Researcher: Which surface does this minibinder cover? The target is a thioredoxin-like fold domain-containing protein from Eubacteriales.

Target sequence: MEKIKKLILVFCVSLLIGCNQSNEAGLVYGDNNAEIEVVNYTSFQCPDCYELHNKLNSSLKKYIESGEIKFIEKPIDIIRFEFDDLIYKYMTDEQSKDFDFLTKIYETQNEWIVFNNQNDVIEFFSLGHNENKDNISDLKKITNEKQRLELEEVPTMYINGQKIANTITVEEFESKIEEILNAN

Starting binder, 69 residues: SEEEEEEELRRAFNAMMMAMLAAFMRAIDGSPNGSQRLDIDNTEEYEEFIEVLREMKREFLAELARRRQ

Modelled complex:
């Protein structure tokens, strides 16, 4: 049984690594060569997604800046959250690479979710004048990932292919990261 | 100072709005693990609640204006 569990774990990790080519869909932060990949399927308008980001943002930023993780934020298209697509599609390339901008999206959630129209959101964030074609392409890929993974909820976060609980504490999150770093 | 008090009120109001939104979303389609389910379309209920939040924000801004007088 122990050998079978190890084989399943290696297979699952290999599938995640092998299925995602160098052009990972979503907002990518940190070092592409990092040993640890953290993936978050999310919604900018979702309050539980804000709570997870707010809890982890300083820790994520630390590991992103140290080059110890690659963090990938993957916005999901959710019908009731129409501003999610608007923000993602109009983010400039510079904004799409700026982790502090991602934090701003979540930190100001209560301000922009009550806006009456799309132009107010665009102006609030100073988004681009044109749709970001790379982000539009990525949104389609992320939708296919949602279907393939049979995602049932947001946020859904993985560390090296292992799903983590949204109730995870910062201490538990950092302990998981450090355990992986020390094992190698 | 008056600016520090106003900023504190804004932070408290924003925290309250976030807590209300989270409680509402958990009530209509949440899970006990702090997540929103993808297989439920509660667009009408969501939009009605957003209008409640809009009204609360209008009332809050009116109160701030009264305090400046």
């Amino acid at each position: 049984m122990e050998k079978i569990k190890k084989l399943i774990l290696v297979f699952c990790v290999s599938l995640l690594i092998g299925c995602n080519q160098s052009n990972e869909a979503g907002l990518v932060y940190g070092d592409n060569n990092a040993e640890i990949e953290v993936v978050n399927y999310t919604s900018f308008q979702c309050p539980d997604c804000y709570e997870l980001h707010n809890k982890l943002n300083s820790s994520l930023k630390k590991y992103i800046e140290s080059g110890e993780i690659k963090f990938i934020e993957k916005p999901i298209d959710i019908i009731r959250f129409e501003f999610d697509d608007l923000i993602y599609k109009y983010m400039t390339d510079e904004q799409s690479k700026d982790f502090d901008f991602l934090t701003k999206i979540y930190e100001t959630q209560n301000e922009w979710i009550v806006f009456n129209n799309q132009n107010d959101v665009i102006e609030f964030f100073s988004l681009g004048h044109n749709e970001n074609k790379d982000n539009i392409s990525d949104l389609k890929k992320i939708t296919n990932e949602k279907q393939r993974l049979e995602l049932e909820e947001v946020p859904t976060m993985y560390i090296n292919g292992q799903k983590i609980a949204n109730t995870i504490t910062v201490e538990e999150f950092e302990s998981k990261i450090e355990e992986i770093l020390n094992a190698n | 100072s008056e600016e520090e008090e106003e900023e504190e009120l804004r932070r408290a109001f924003n925290a309250m709005m976030m807590a209300m939104l989270a409680a509402f979303m958990r009530a209509i389609d949440g899970s006990p693990n702090g997540s929103q389910r993808l297989d439920i379309d509660n667009t009408e209920e969501y939009e009605e609640f957003i209008e409640v939040l809009r009204e609360m924000k209008r009332e809050f801004l009116a109160e701030l204006a009264r305090r400046r007088q």

Modeller: It covers a patch of helices and loops around the target's Cys46 and Pro47, extending to Arg80 and Phe81, Gln109 through Asn116, and Leu151 through Val154. The binder meets it with two helices and their connecting loop, whose backbone pairs with the target's Glu152 and Val154. All structures and outcomes here are computed, and no experiment supports them.

Researcher: The first trial combines M25V in the first helix with G34H in the loop. What happens?

Modeller: The pair is predicted to be tolerated, and the starting design remains the running best. Valine keeps methionine's contact with the target's Pro47 but no longer reaches Arg80 or Phe81. Histidine preserves the backbone hydrogen bond to the target's Asn166 and adds contact with Thr167.

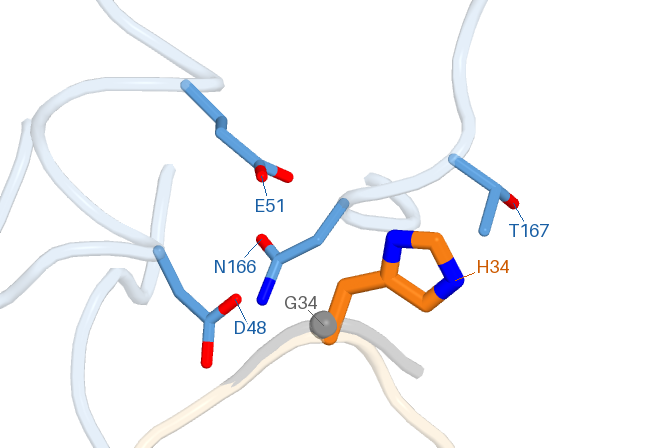
G34H, with the old residue in gray, the new in orange, and target residues Asp48, Glu51, Asn166 and Thr167 in blue. Dashes in these pictures mark polar contacts in a single prediction; the discussion ignores those that don't recur across predictions.

Researcher: What about Q36I with L38I, both in the loop?

Modeller: That variant is a far poorer predicted binder. Originally, the binder's Gln36 hydrogen-bonds to the target's Asp48 and Val154, while its Leu38 nestles against the target's Ile78 and Leu151 through Val154. The variant cannot be placed reliably on the target, so its contacts are unknown, and neither mutation can be blamed alone.

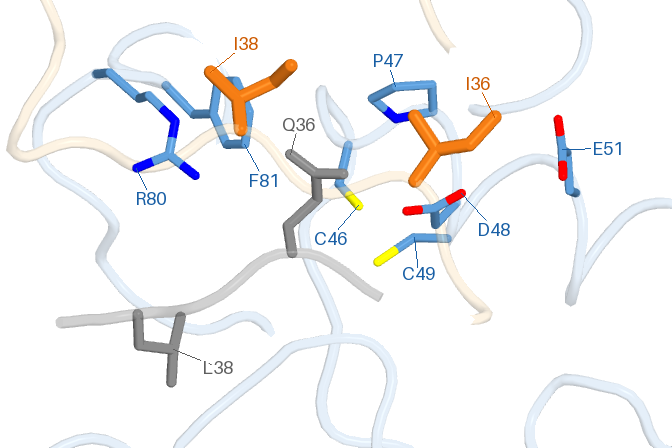
L38I and Q36I overlaid on the earlier pose, near target residues including Cys46, Asp48, Arg80 and Phe81.

Researcher: And reversing a loop charge with D39K?

Modeller: Predicted binding is essentially unchanged, and the mutation is not kept. Aspartate only grazes the target's Glu152, and lysine finds no lasting partner, so charge here seems to matter little.

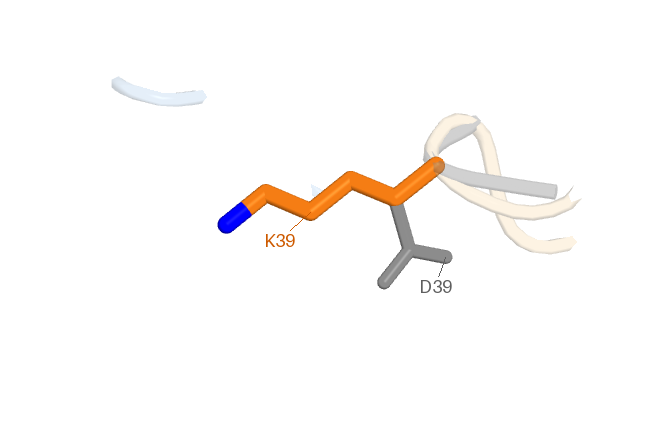
D39K, with no target residue near enough to show.

Researcher: How does Q36I fare alongside Y46W in the second helix?

Modeller: Together they are predicted to weaken binding greatly. The binder's Tyr46 normally hydrogen-bonds to the target's Gln45 and rests against Arg80 and Phe81, while the binder's Gln36 lies on the target's Cys46. Again there is no dependable pose to explain the loss or separate the mutations.

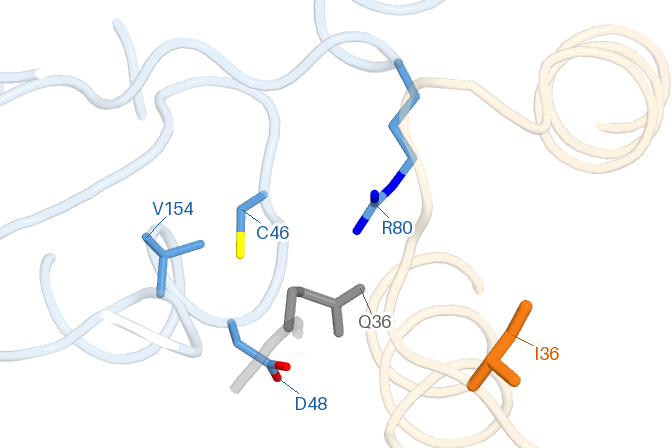
Q36I overlaid on the earlier pose, with target residues Cys46, Asp48, Arg80 and Val154.

Researcher: What does Y46E do by itself?

Modeller: It underperforms the running best in silico. Glutamate forms a salt bridge with the target's Arg80 but gives up tyrosine's hydrogen bond to Gln45 and packing on Phe81. The charge pair apparently cannot replace an aromatic ring with a polar tip.

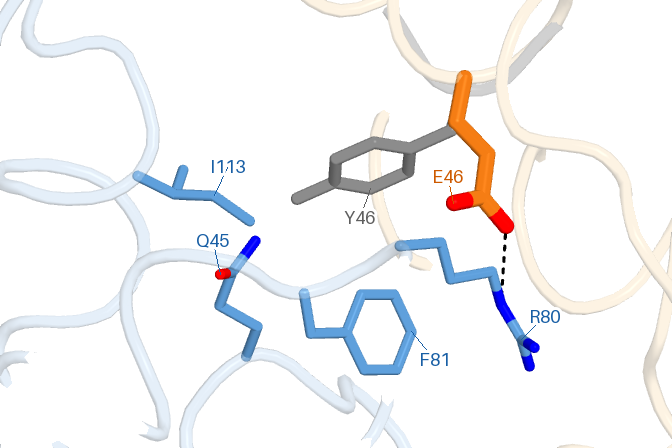
Y46E among target residues Gln45, Arg80, Phe81 and Ile113.

Researcher: Further along that helix, what about R54S?

Modeller: It is predicted to be tolerated, without displacing the running best. Arginine hydrogen-bonds to the target's Asn116 and the backbone of Val114 and Phe115, whereas serine merely brushes Val114. A new hydrogen bond from the binder's Lys57 to the target's Glu111 backbone may compensate.

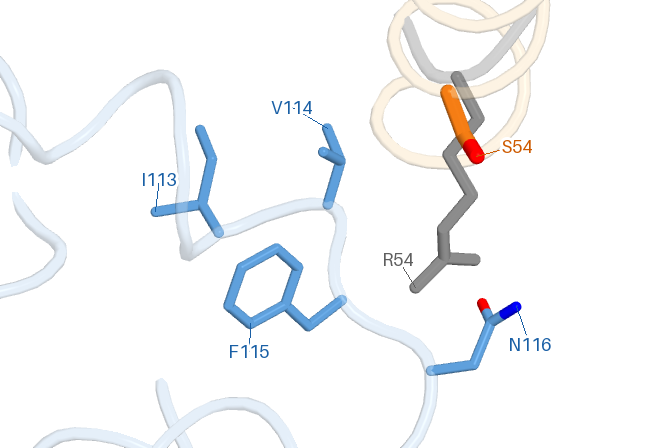
R54S beside target residues Ile113, Val114, Phe115 and Asn116.

Researcher: And R26Q in the first helix?

Modeller: The variant is expected to bind about as well, so arginine stays. Salt bridges to the target's Asp48 and Glu51 disappear, and glutamine makes no stable contact. Such bridges may contribute little overall, since water competes for charged groups.

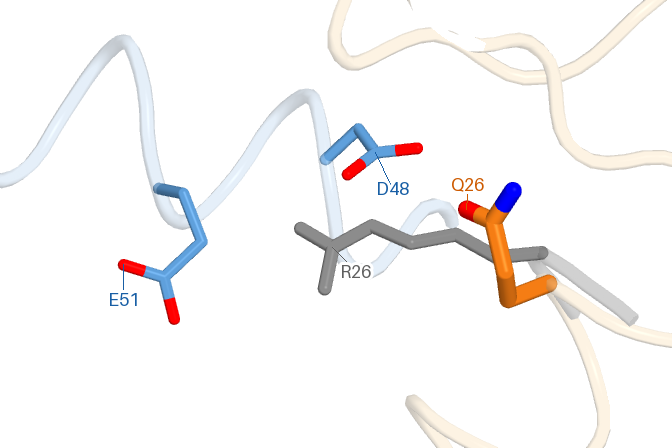
R26Q with target residues Asp48 and Glu51.

Researcher: What comes of M18Q in the same helix?

Modeller: It gives a better predicted binder and becomes the running best. Methionine lies against the target's Tyr50, Gln109 and Asn110. Glutamine, similar in length, keeps the Tyr50 contact and hydrogen-bonds to the other two. Its amide probably suits these polar neighbours better than methionine's nonpolar end.

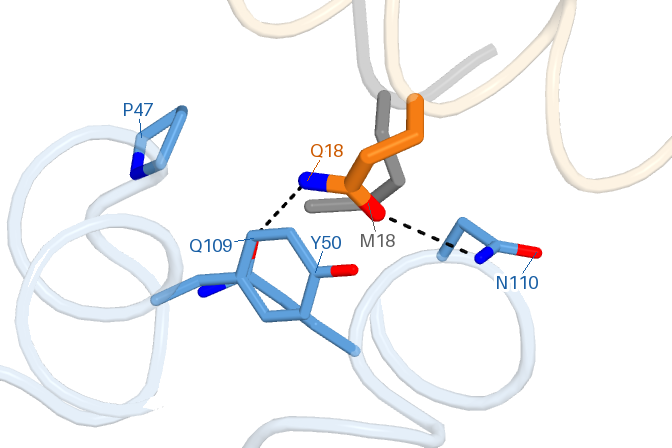
M18Q with target residues Pro47, Tyr50, Gln109 and Asn110.

Researcher: With M18Q carried forward, how do A22I in the first helix and R37G in the loop perform?

Modeller: They match the running best in silico and are not kept. Isoleucine packs against the target's Pro47 and Glu51, which alanine hardly reaches, and the backbone hydrogen bond from binder position 37 switches from the target's Arg80 to Asp48. The binder also shifts, losing its Gln18 hydrogen bonds while gaining other contacts, so the effects may cancel.

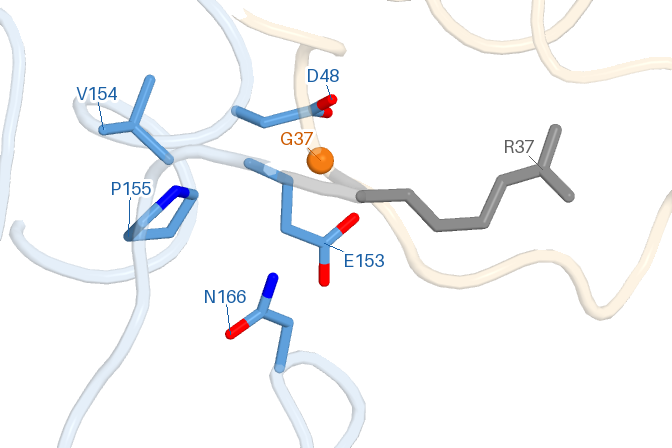
R37G, with the old binder overlaid on the new pose, near target residues Asp48, Glu153, Val154, Pro155 and Asn166.

Researcher: What about S35N in the loop?

Modeller: This mutation is predicted to be damaging. Asparagine retains serine's contacts with the target's Glu153 and adds Val154, Pro155 and Asn166, but the backbone hydrogen bond to Asp48 is lost. Perhaps the small serine lets the loop sit in a way that matters more than the extra contacts.

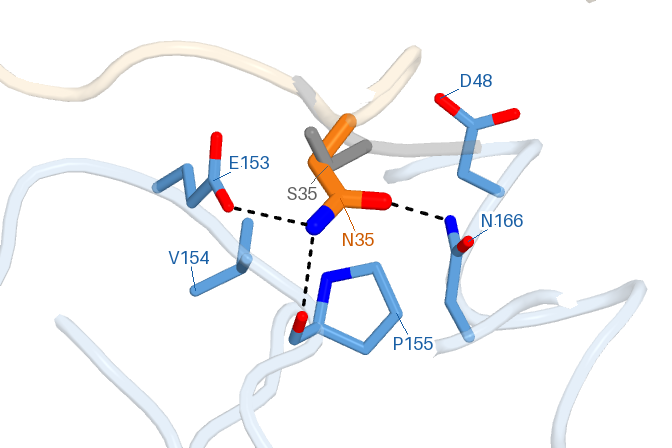
S35N with target residues Asp48, Glu153, Val154, Pro155 and Asn166.

Researcher: And K57R in the second helix?

Modeller: It is a comparable predicted binder, so lysine stays. Both side chains only skim the target's Glu111 and Val114. The binder's Ile50 picks up contact with that valine, to no evident benefit.

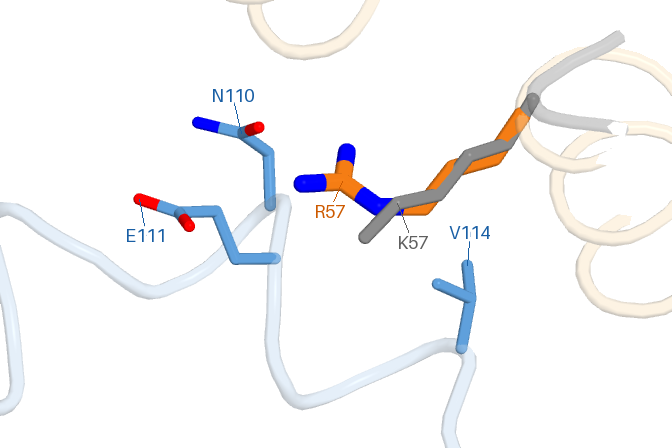
K57R near target residues Asn110, Glu111 and Val114.

Researcher: What happens when A22T is paired with P32G in the loop?

Modeller: The pair is predicted to strengthen binding, and both mutations join the running best. Unlike alanine, threonine packs against the target's Pro47 and hydrogen-bonds to Glu51. The binder's Gln18 also gains a hydrogen bond to the target's Asn110 backbone. Neither proline nor glycine at binder position 32 holds a target contact, but glycine could relax the loop, so the credit cannot go to threonine alone.

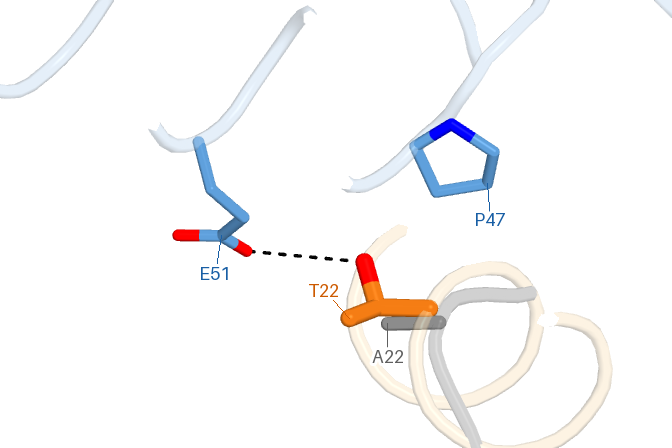
A22T beside target residues Pro47 and Glu51.

Researcher: On that design, what does Q36I do alone?

Modeller: It outperforms the running best in silico and is carried forward. Isoleucine keeps glutamine's contact with the target's Cys46 and backbone pairing with Val154, while trading Asp48 for packing on Phe81 and Val154. A hydrophobic side chain seems to suit these nonpolar neighbours. That casts suspicion on L38I and Y46W in the earlier pairs, though neither is tested alone and the surrounding design now differs.

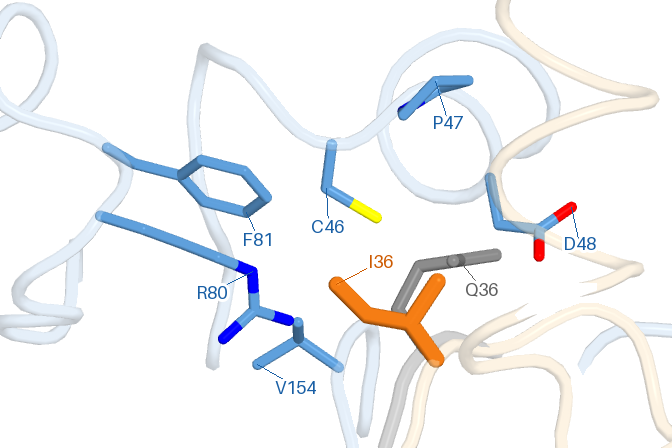
Q36I among target residues Cys46, Pro47, Asp48, Arg80, Phe81 and Val154.

Researcher: How does L38G fare?

Modeller: It is expected to be a much weaker binder. Leucine fits against the target's Ile76, Ile78 and Leu151 through Val154, pairing its backbone with Glu152. Glycine loses all this and only brushes the target's Arg80. Neighbouring loop hydrogen bonds rearrange too, suggesting that leucine anchors the loop.

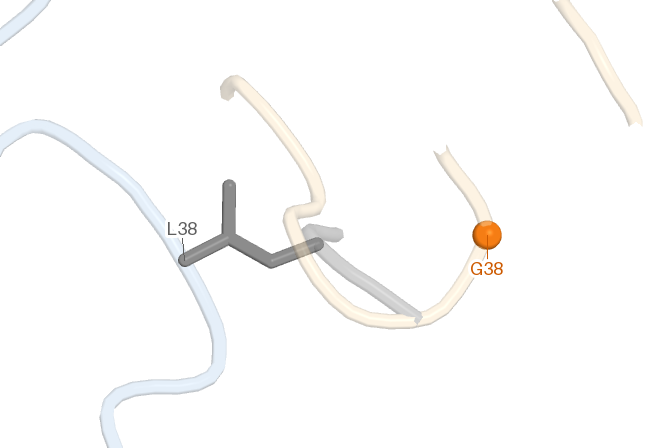
L38G, with the old binder overlaid on the new pose and no target residue near enough to show.

Researcher: And nearby, I40V?

Modeller: It is predicted to be tolerated but is not adopted. Either side chain makes only glancing contact with the target's Arg80, so trimming a carbon probably costs little.

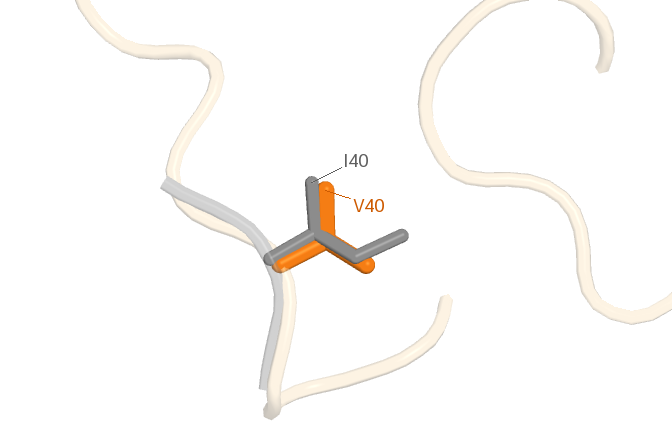
I40V, with no target residue close enough to appear.

Researcher: What about L38H?

Modeller: It is predicted to be severely damaging. Histidine loses leucine's packing and backbone pairing, leaving a faint contact with the target's Arg80, and the loop's hydrogen bonds reorganize. Bulk alone appears insufficient, as a flat, polar ring is a poor match for this aliphatic patch.

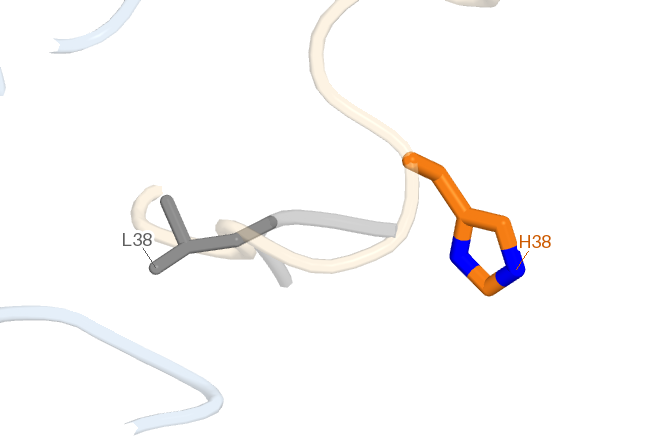
L38H, with the old binder overlaid on the new pose and no target residue within drawing range.

Researcher: What follows from G34N together with R54V?

Modeller: Predicted binding stays level, and the running best stands. Asparagine keeps glycine's backbone hydrogen bond to the target's Asn166. Valine still rests on the target's Val114 but sheds arginine's hydrogen bonds. As with serine there, those bonds look dispensable.

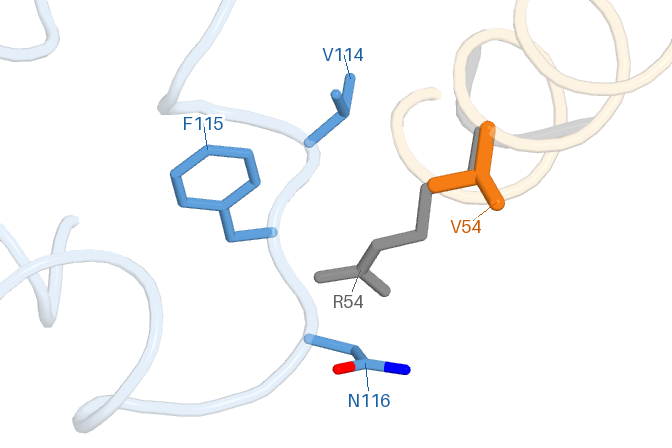
R54V beside target residues Val114, Phe115 and Asn116.

Researcher: And M25V on its own?

Modeller: It performs about equally in silico, so methionine stays. Valine keeps contact with the target's Pro47 and loses Phe81, suggesting that methionine's longer reach is optional.

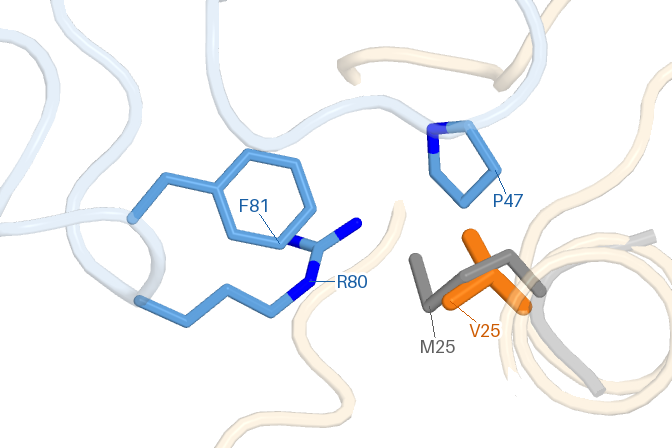
M25V with target residues Pro47, Arg80 and Phe81.

Researcher: Which design is best overall?

Modeller: The one carrying M18Q, A22T, P32G and Q36I, a far better predicted binder than the start, with a confidently modelled interface.

Its sequence: SEEEEEEELRRAFNAMMQAMLTAFMRAIDGSGNGSIRLDIDNTEEYEEFIEVLREMKREFLAELARRRQ

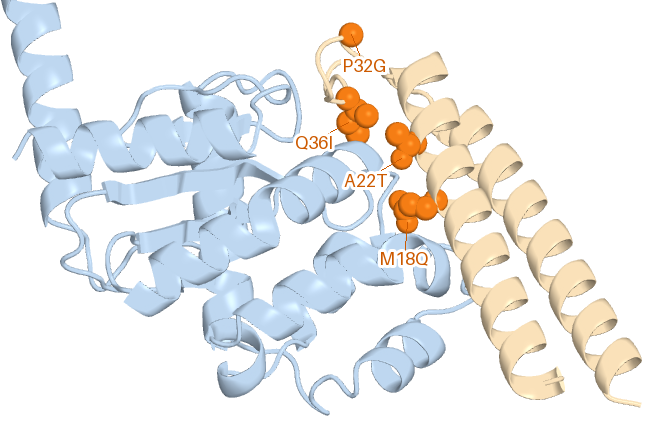
The final complex, with the target in pale blue, the binder in pale orange and the side chains that differ from the start as orange spheres.

Researcher: So what does this target want from a binder?

Modeller: The predictions favor a loop that pairs its backbone with the target's Glu152 and Val154 and presents hydrophobic side chains alongside. The binder's Leu38 covers the target's Ile76, Ile78 and Leu151, and the binder's Ile36 meets the target's Cys46, Phe81 and Val154. At binder position 35, serine is preferred to asparagine.

On the helices, they favor side chains that both pack and hydrogen-bond: Tyr46 against the target's Gln45, Arg80 and Phe81, and Gln18 against the target's Tyr50, Gln109 and Asn110. The binder's Thr22, bonded to the target's Glu51, fits this pattern, although its benefit is seen only together with P32G.

They argue against glycine or histidine at binder position 38 and glutamate at 46, while L38I and Y46W remain suspect. Binder positions 25, 26, 34, 39, 40, 54 and 57 accept the substitutions tried, even when salt bridges or hydrogen bonds vanish, so a prominent contact in a model need not be one that predicted binding depends on.